The target was a DUF2384 domain-containing protein from Pseudoalteromonas: MRTTNQNRGQNPDFIAVVTCGKLTIRSNPLAEIEIAQTGLTTAGLRAFANLMGWNMSDIAKATGTTERTLIRNKEKPLNKQISEHALEIARLSGVGVAYFDDVKRWSQWLDTPHMQFDNHPPRAMINTIRGRELIHRIITGLQYGFTA

The starting binder was a 126-residue nanobody: EVQLVESGGGLVQAGGSLRLFCAASGFTLDEYSDAWLRQAPGKRREWVADIDVGGHPYYADSVKDRFTISRDNAKNTVSLQMNSLKPEDTAIYFCARKPDAAVARRRRRSRGKVYWGQGTQVTVSS

Here is the predicted structure of the unmutated complex.
Amino acid sequence: MRTTNQNRGQNPDFIAVVTCGKLTIRSNPLAEIEIAQTGLTTAGLRAFANLMGWNMSDIAKATGTTERTLIRNKEKPLNKQISEHALEIARLSGVGVAYFDDVKRWSQWLDTPHMQFDNHPPRAMINTIRGRELIHRIITGLQYGFTA
Amino acid sequence: EVQLVESGGGLVQAGGSLRLFCAASGFTLDEYSDAWLRQAPGKRREWVADIDVGGHPYYADSVKDRFTISRDNAKNTVSLQMNSLKPEDTAIYFCARKPDAAVARRRRRSRGKVYWGQGTQVTVSS
């Protein structure tokens, strides 16, 4: 991966980033299940967080864990639940950036309270299945020109 | 020239099933996400389901566990299996396709590239 954090004319492949190149956005559900069972790495989560402008506390919260857990497992595969959350957030980010055409705008949207999220920022809910489903629905609606 | 054509709509009794098909033609080598949307009489269009470039399906709460979206890349078709149909599912169903790839170079105006089919009527009688 390039050392710059710039998306110069191309949006990043968030699945490739979070899996350290083992998968891509083209990966099917079975491939993602398999890598989640093996476990992602803290390095993959850090690379993803860097693209999003998130610190390690932010990515820990987003994946339903703590910064301490990520640091403690720096040399080991992360557990299945953290890995699944990270993959889902990465894939959702592909959808978000496809709409905004800018990683920074996607990240800012996640941090901005919206009426569709009861005036909470969507990132506050991104660690839950229902929250990610709602984010997906809202972004998909925007892509098709709906008002929610 | 790009084209999406839906088929498989019709009249069915409540509790029945239908399978919709969407045939895509004329598309480039870009990577796409495919979706089904519907519009009931007097209602706004709503998203029903989508399937991304990797084949990951997503569903609206109202159809989850009853509908299944799938894609056959070899035939360039997207289908929607609709089970346990209710009168509330009565609508015109539209197939749609949009660019969906972080790895593919996308034109910056991807939002203006949503392609729509003509729609197919599904009517569920009680």

Numbering runs sequentially along each chain, without an antibody scheme. All structures and effects here were computed by a structure prediction model, not measured, and real binding may differ.

The site combined helices and loops. Binder Ala35, Leu37, Ala96, Lys98, Val114 and Trp116 surrounded target Tyr144, while binder Trp47, Asp50 and Tyr58 met target His136. Asp52 and His56 of CDR2 engaged target Arg91, and Val103 of CDR3 lay against target loop residues Asp13 and Ile25. Each design was made from the best so far, the template, and compared with it.

## Design 1: positions 54, 58 and 99

The binder first received p.Gly54Asp + p.Tyr58Phe + p.Pro99Leu. In CDR2, Gly54 grazed target Ile25 through Pro29 and Tyr58 rested on target His136; Pro99 in CDR3 had no lasting partner. Predicted affinity fell sharply. The nanobody could not be placed reliably, and no single swap could be blamed.

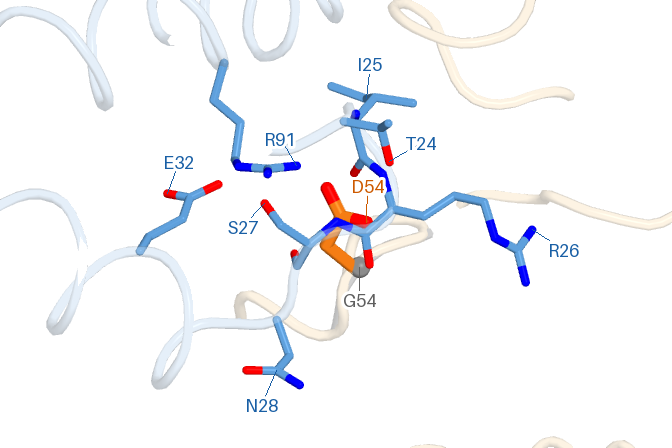
The p.Gly54Asp swap is laid onto the template's pose, with the old residue gray, the new one orange, and target residues including Ile25, Ser27 and Arg91 blue. Dashes in these pictures mark polar contacts in a single prediction; the discussion ignores those that don't recur across predictions.

## Design 2: position 54

Alone, p.Gly54Leu replaced the glycine beside that target loop. The modelled interface deteriorated badly. No trustworthy pose remained, perhaps because leucine lacked room.

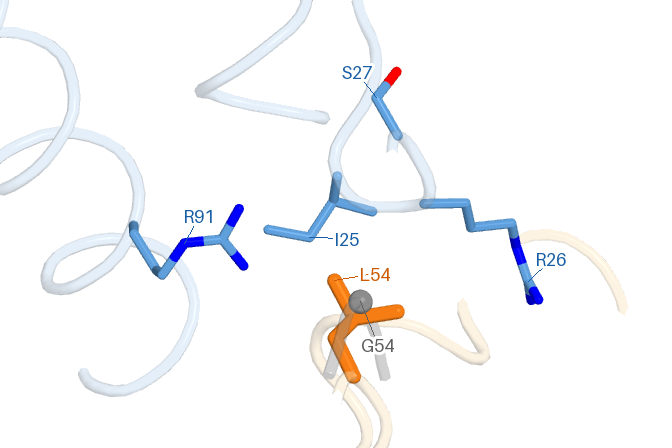
The p.Gly54Leu swap is shown with target Ile25, Arg26, Ser27 and Arg91.

## Design 3: positions 54, 58 and 96

Next, p.Gly54Val + p.Tyr58Lys + p.Ala96Pro changed the same glycine, the tyrosine on target His136 and a CDR3 alanine against target Tyr144. Predicted affinity was far lower. Without a dependable pose, there were no contacts to explain it.

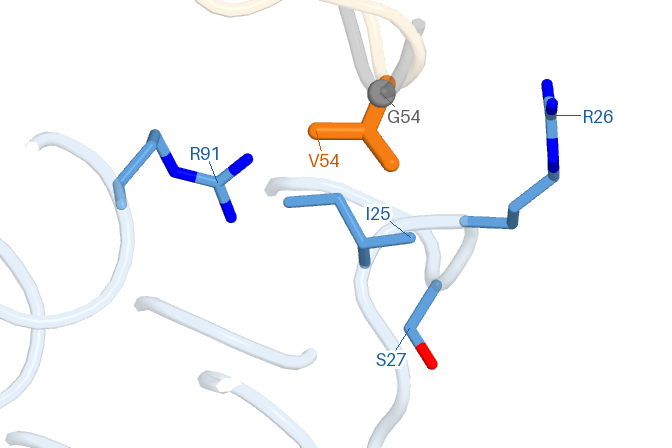
The p.Gly54Val swap appears with target Ile25, Arg26, Ser27 and Arg91.

## Design 4: position 54

With p.Gly54Tyr, an aromatic ring went where glycine had skimmed the target loop. This was predicted to be very harmful. The binding mode became uncertain, plausibly through crowding.

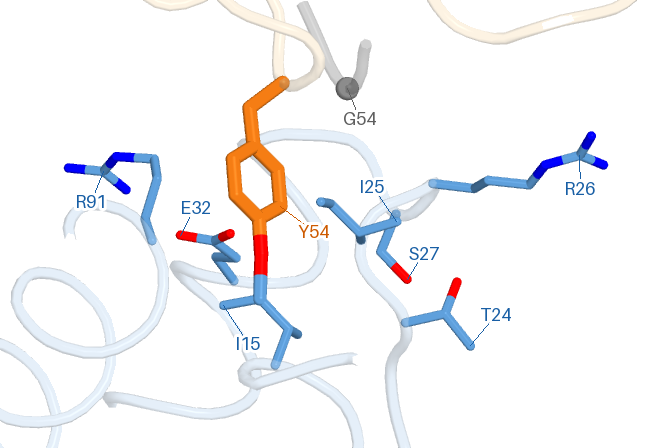
Target Ile15, Thr24 through Ser27, Glu32 and Arg91 accompany p.Gly54Tyr.

## Design 5: position 54

The swap p.Gly54Ser added a small polar side chain at the same glancing contact. Predicted affinity fell steeply, and no convincing pose emerged. Since even serine failed, the position probably needed either a very close approach or backbone angles that only glycine adopts easily.

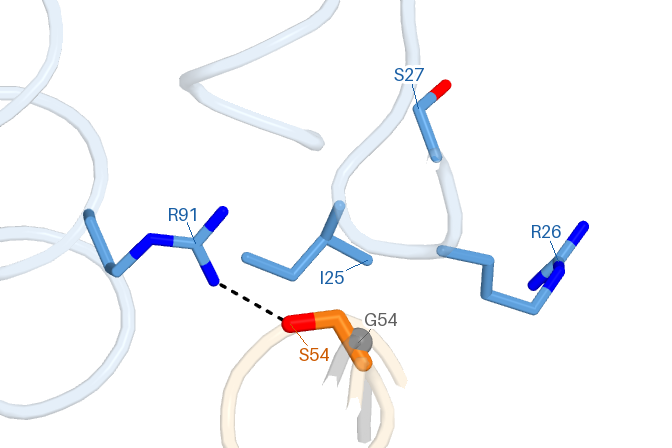
The p.Gly54Ser swap is drawn with target Ile25, Arg26, Ser27 and Arg91.

## Design 6: position 104

In CDR3, p.Ala104Arg replaced an alanine that only brushed target Gln10. Predicted affinity rose, and this became the template. Arg104 formed a salt bridge with target Asp101, its length and charge probably recruiting an acid beyond alanine's reach. Elsewhere, binder Asp61 paired with target Arg130, and binder Ala101 and Ala102 settled against target Ala98 and Ile25, respectively.

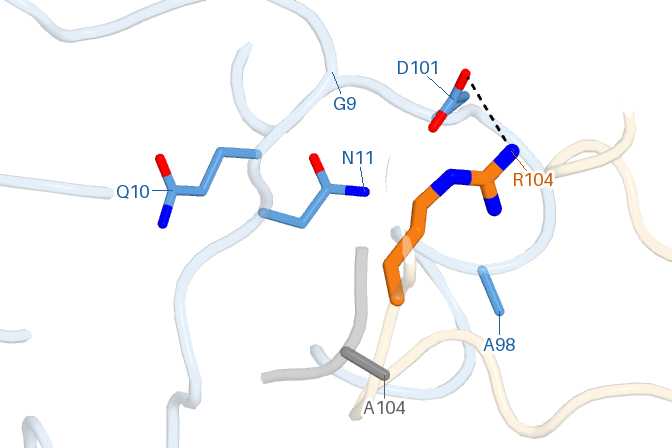
The p.Ala104Arg swap is shown with target Gly9 through Asn11, Ala98 and Asp101.

## Design 7: positions 52, 58 and 106

Before p.Asp52Tyr + p.Tyr58Leu + p.Arg106Thr, binder Asp52 was salt-bridged to target Arg91, Tyr58 lay on target His136, and CDR3's Arg106 touched target Asn7. The modelled interface deteriorated greatly. Tyr52 met target Val95 and hydrogen-bonded to target His136, which Leu58 still touched, while Thr106 had no stable partner. Binder Asp50 gained a hydrogen bond to target Tyr144. Losing the charge pair was a plausible cause, though not an isolated one.

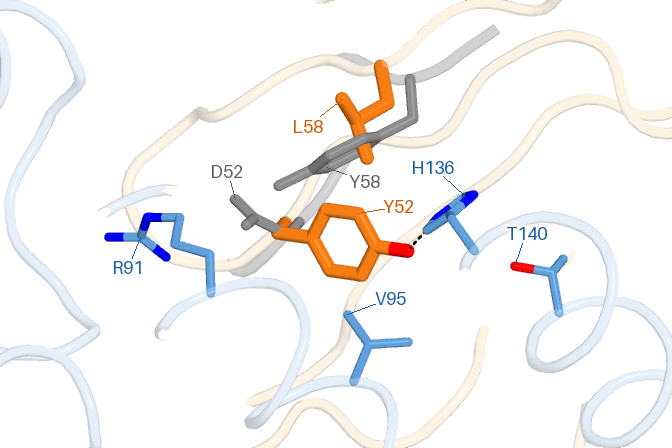
The swaps p.Asp52Tyr + p.Tyr58Leu appear with target Arg91, Val95, His136 and Thr140.

## Design 8: position 56

The CDR2 histidine replaced in p.His56Tyr nestled among target Pro29, Glu32 and Arg91, hydrogen-bonding to that arginine and the target Ser27 backbone. Predicted affinity was much lower. Tyrosine kept the packing but traded both bonds for one to target Glu32, and binder Asp61 lost its bridge to target Arg130. Histidine's compact ring and two nitrogens apparently fitted these polar groups better.

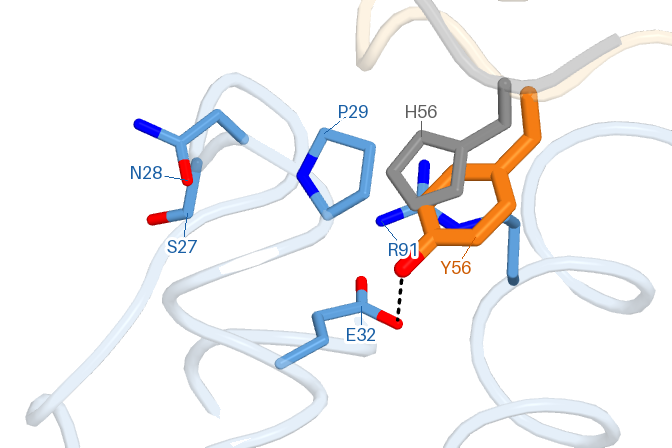
Target Ser27 through Pro29, Glu32 and Arg91 are drawn around p.His56Tyr.

## Design 9: positions 57, 99 and 108

The combination p.Pro57Ala + p.Pro99Arg + p.Arg108Ser altered one CDR2 and two CDR3 residues, none in regular contact with the target. It was predicted to be helpful, and all three swaps entered the template. The new residues made no lasting contacts either, and binder Arg45, Ala102 and Arg104 lost theirs with target Phe146, Ile25 and Asp101, respectively. Contacts thus did not explain the gain; removing prolines may have relaxed the loops.

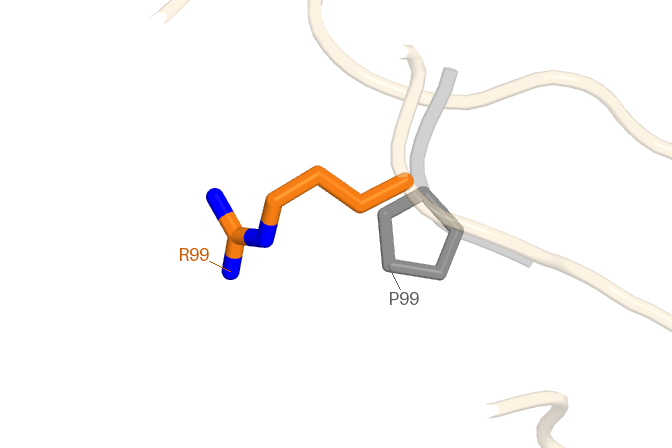
The p.Pro99Arg swap is shown, with no target residue near enough to draw.

## Design 10: position 54

With p.Gly54Glu, a flexible acid replaced the glycine skirting target Ile25 through Pro29. Predicted affinity fell heavily. The pose was again unreliable, consistent with a need for glycine itself.

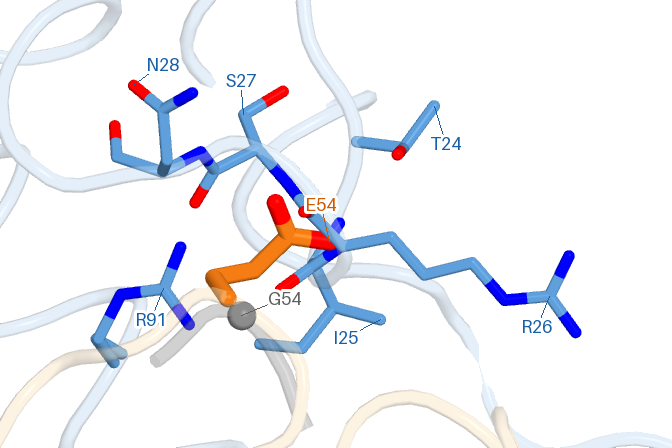
The p.Gly54Glu swap is overlaid on the template's pose, beside target Thr24 through Asn28 and Arg91.

## Design 11: position 102

The swap p.Ala102Val enlarged a CDR3 residue lightly touching target Asn11, Pro12 and Asp13. Predicted affinity was essentially unchanged, and the template stayed. Valine pressed against target Asp13, and binder Arg104 regained its bridge to target Asp101, but binder Arg111 lost its own to that acid. These and other gains and losses seemingly cancelled.

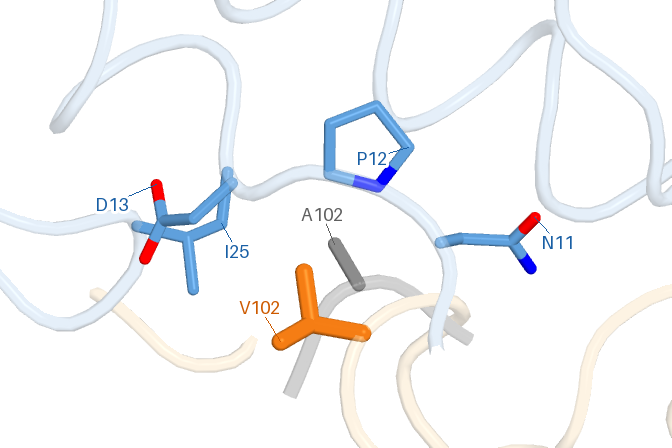
The p.Ala102Val swap appears with target Asn11, Pro12, Asp13 and Ile25.

## Design 12: positions 35, 102 and 106

Then came p.Ala35Phe + p.Ala102Tyr + p.Arg106Gln. CDR1's Ala35 had abutted target Tyr144, Ala102 had grazed target Asn11 through Asp13, and Arg106 had touched target Gly9 and bonded to target Asp101 through both charge and hydrogen bonding. The modelled interface deteriorated severely. Phe35 contacted target Thr140 and Tyr144, Tyr102 reached target Pro12, Asp13 and Ile25, and Gln106 disengaged. Binder Leu37, Ala96 and Trp116 all lost target Tyr144, suggesting that phenylalanine disrupted the pocket, although the other swaps could have contributed.

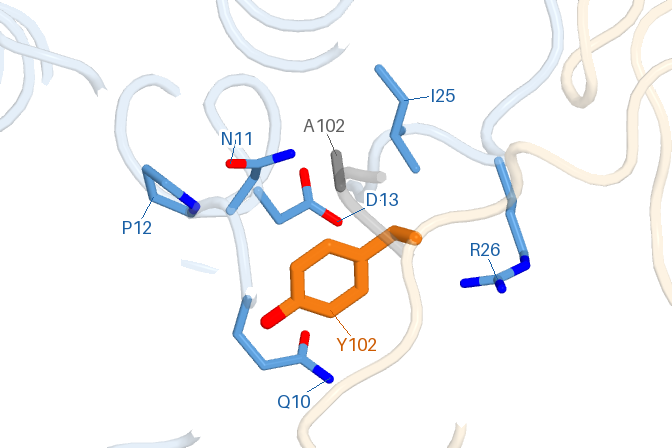
Target Gln10 through Asp13, Ile25 and Arg26 accompany p.Ala102Tyr.

## Design 13: position 50

In CDR2, p.Asp50Leu replaced an acid hydrogen-bonded to target His136. Predicted affinity was far lower. Leucine lay against target Tyr144 instead, and binder Ala102 and Arg104 recovered earlier contacts, but this apparently could not repay the lost polar bond.

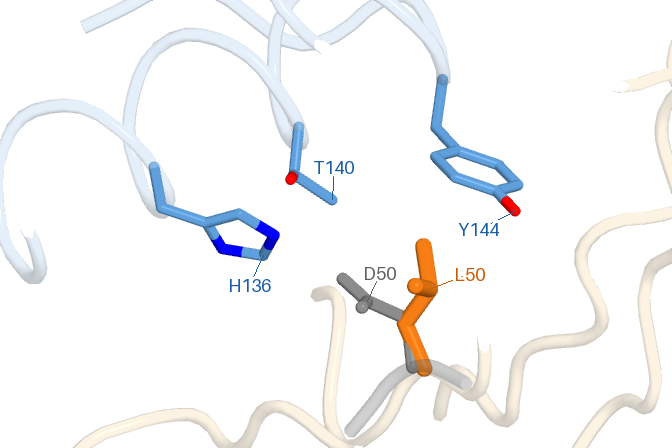
The p.Asp50Leu swap is shown with target His136, Thr140 and Tyr144.

## Design 14: position 58

The swap p.Tyr58Thr removed the ring resting on target His136. Predicted affinity fell. Threonine still touched that histidine but probably covered it less well, and binder Trp47 lost contact with target Arg137.

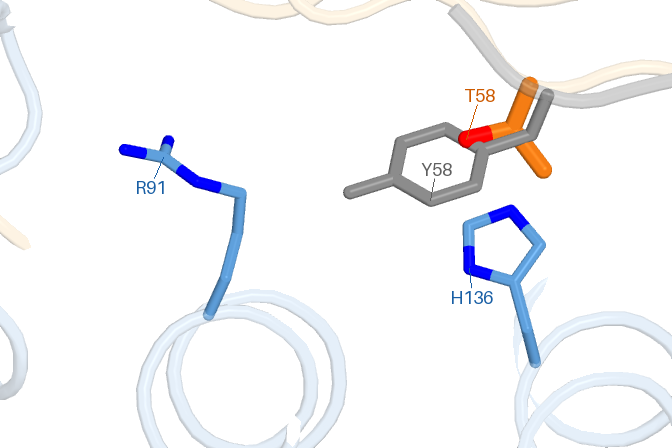
The p.Tyr58Thr swap is drawn with target Arg91 and His136.

## Design 15: position 103

By now, the CDR3 valine replaced in p.Val103Phe no longer touched the target consistently. The modelled interface improved, giving a new template. Phenylalanine lay across target Ile25 and Arg26, its larger ring probably spanning a gap. The backbones of binder Asp30 and Ala101 gained hydrogen bonds to target Arg26 and Asn11, respectively, while binder Lys98 left target Tyr144.

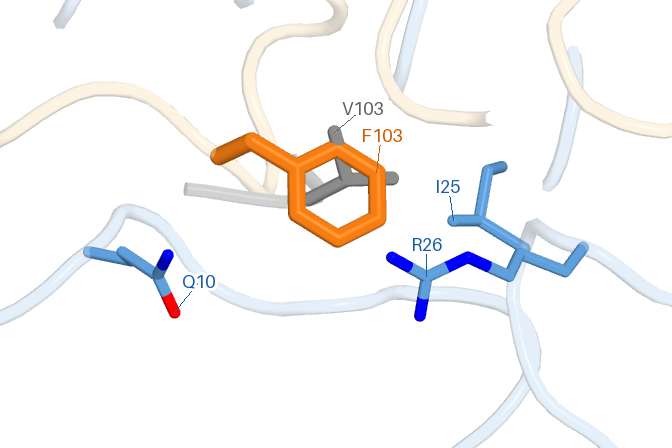
The p.Val103Phe swap appears with target Gln10, Ile25 and Arg26.

## Design 16: position 106

Before p.Arg106Lys, the arginine lay along target Gln10 and Asn11, sharing a backbone-to-backbone hydrogen bond with target Gly9. The swap was predicted to be harmless but no real gain, and was not kept. Lysine preserved those contacts and also packed against that glycine, presumably because the bond needed only backbone and both side chains are long and positive.

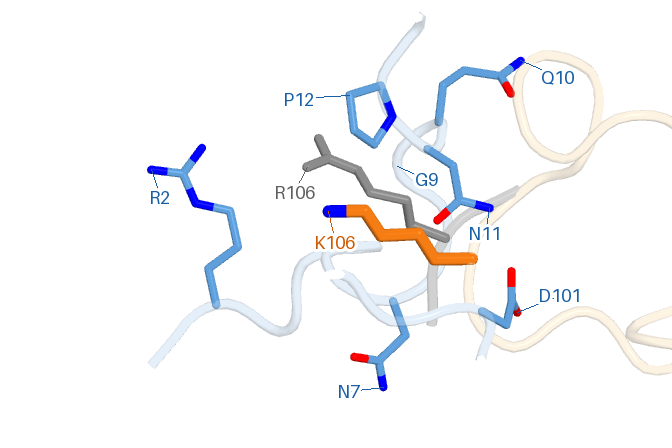
The p.Arg106Lys swap is shown with target residues including Gly9, Gln10, Asn11 and Asp101.

## What the predictions favored

Design 15 was best overall, carrying p.Pro57Ala + p.Pro99Arg + p.Val103Phe + p.Ala104Arg + p.Arg108Ser. Its interface was modelled confidently, with predicted affinity far higher than at the start.

Its sequence was: EVQLVESGGGLVQAGGSLRLFCAASGFTLDEYSDAWLRQAPGKRREWVADIDVGGHAYYADSVKDRFTISRDNAKNTVSLQMNSLKPEDTAIYFCARKRDAAFRRRRSRSRGKVYWGQGTQVTVSS

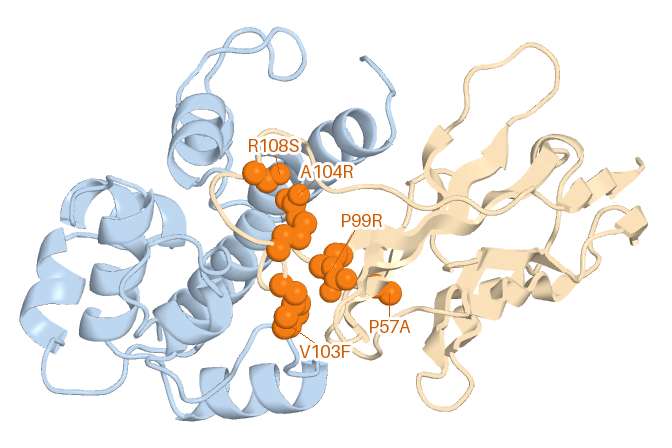
The final complex shows the target pale blue, the binder pale orange and the changed side chains as orange spheres.

The predictions favored a closely fitted, polar CDR2: Asp50 for target His136, Asp52 for target Arg91, His56 for target Ser27 and Arg91, and tyrosine at 58 over target His136. Binder position 54 tolerated no substitute tried for glycine. Target Tyr144 sat in a hydrophobic pocket of binder Ala35, Leu37, Ala96, Val114 and Trp116, where extra bulk at 35 was suspect.

The separable gains lay in CDR3: an aromatic at 103 against target Ile25 and Arg26, and arginine at 104, which ultimately bridged to target Asp101 and hydrogen-bonded to the target backbone at Asn11, Val97 and Ala98. Binder position 102 accepted valine, and 106 lysine. Overall, the predictions favored extending CDR3 side chains toward nearby target surface, while avoiding any side chain at 54 or the loss of CDR2's polar bonds.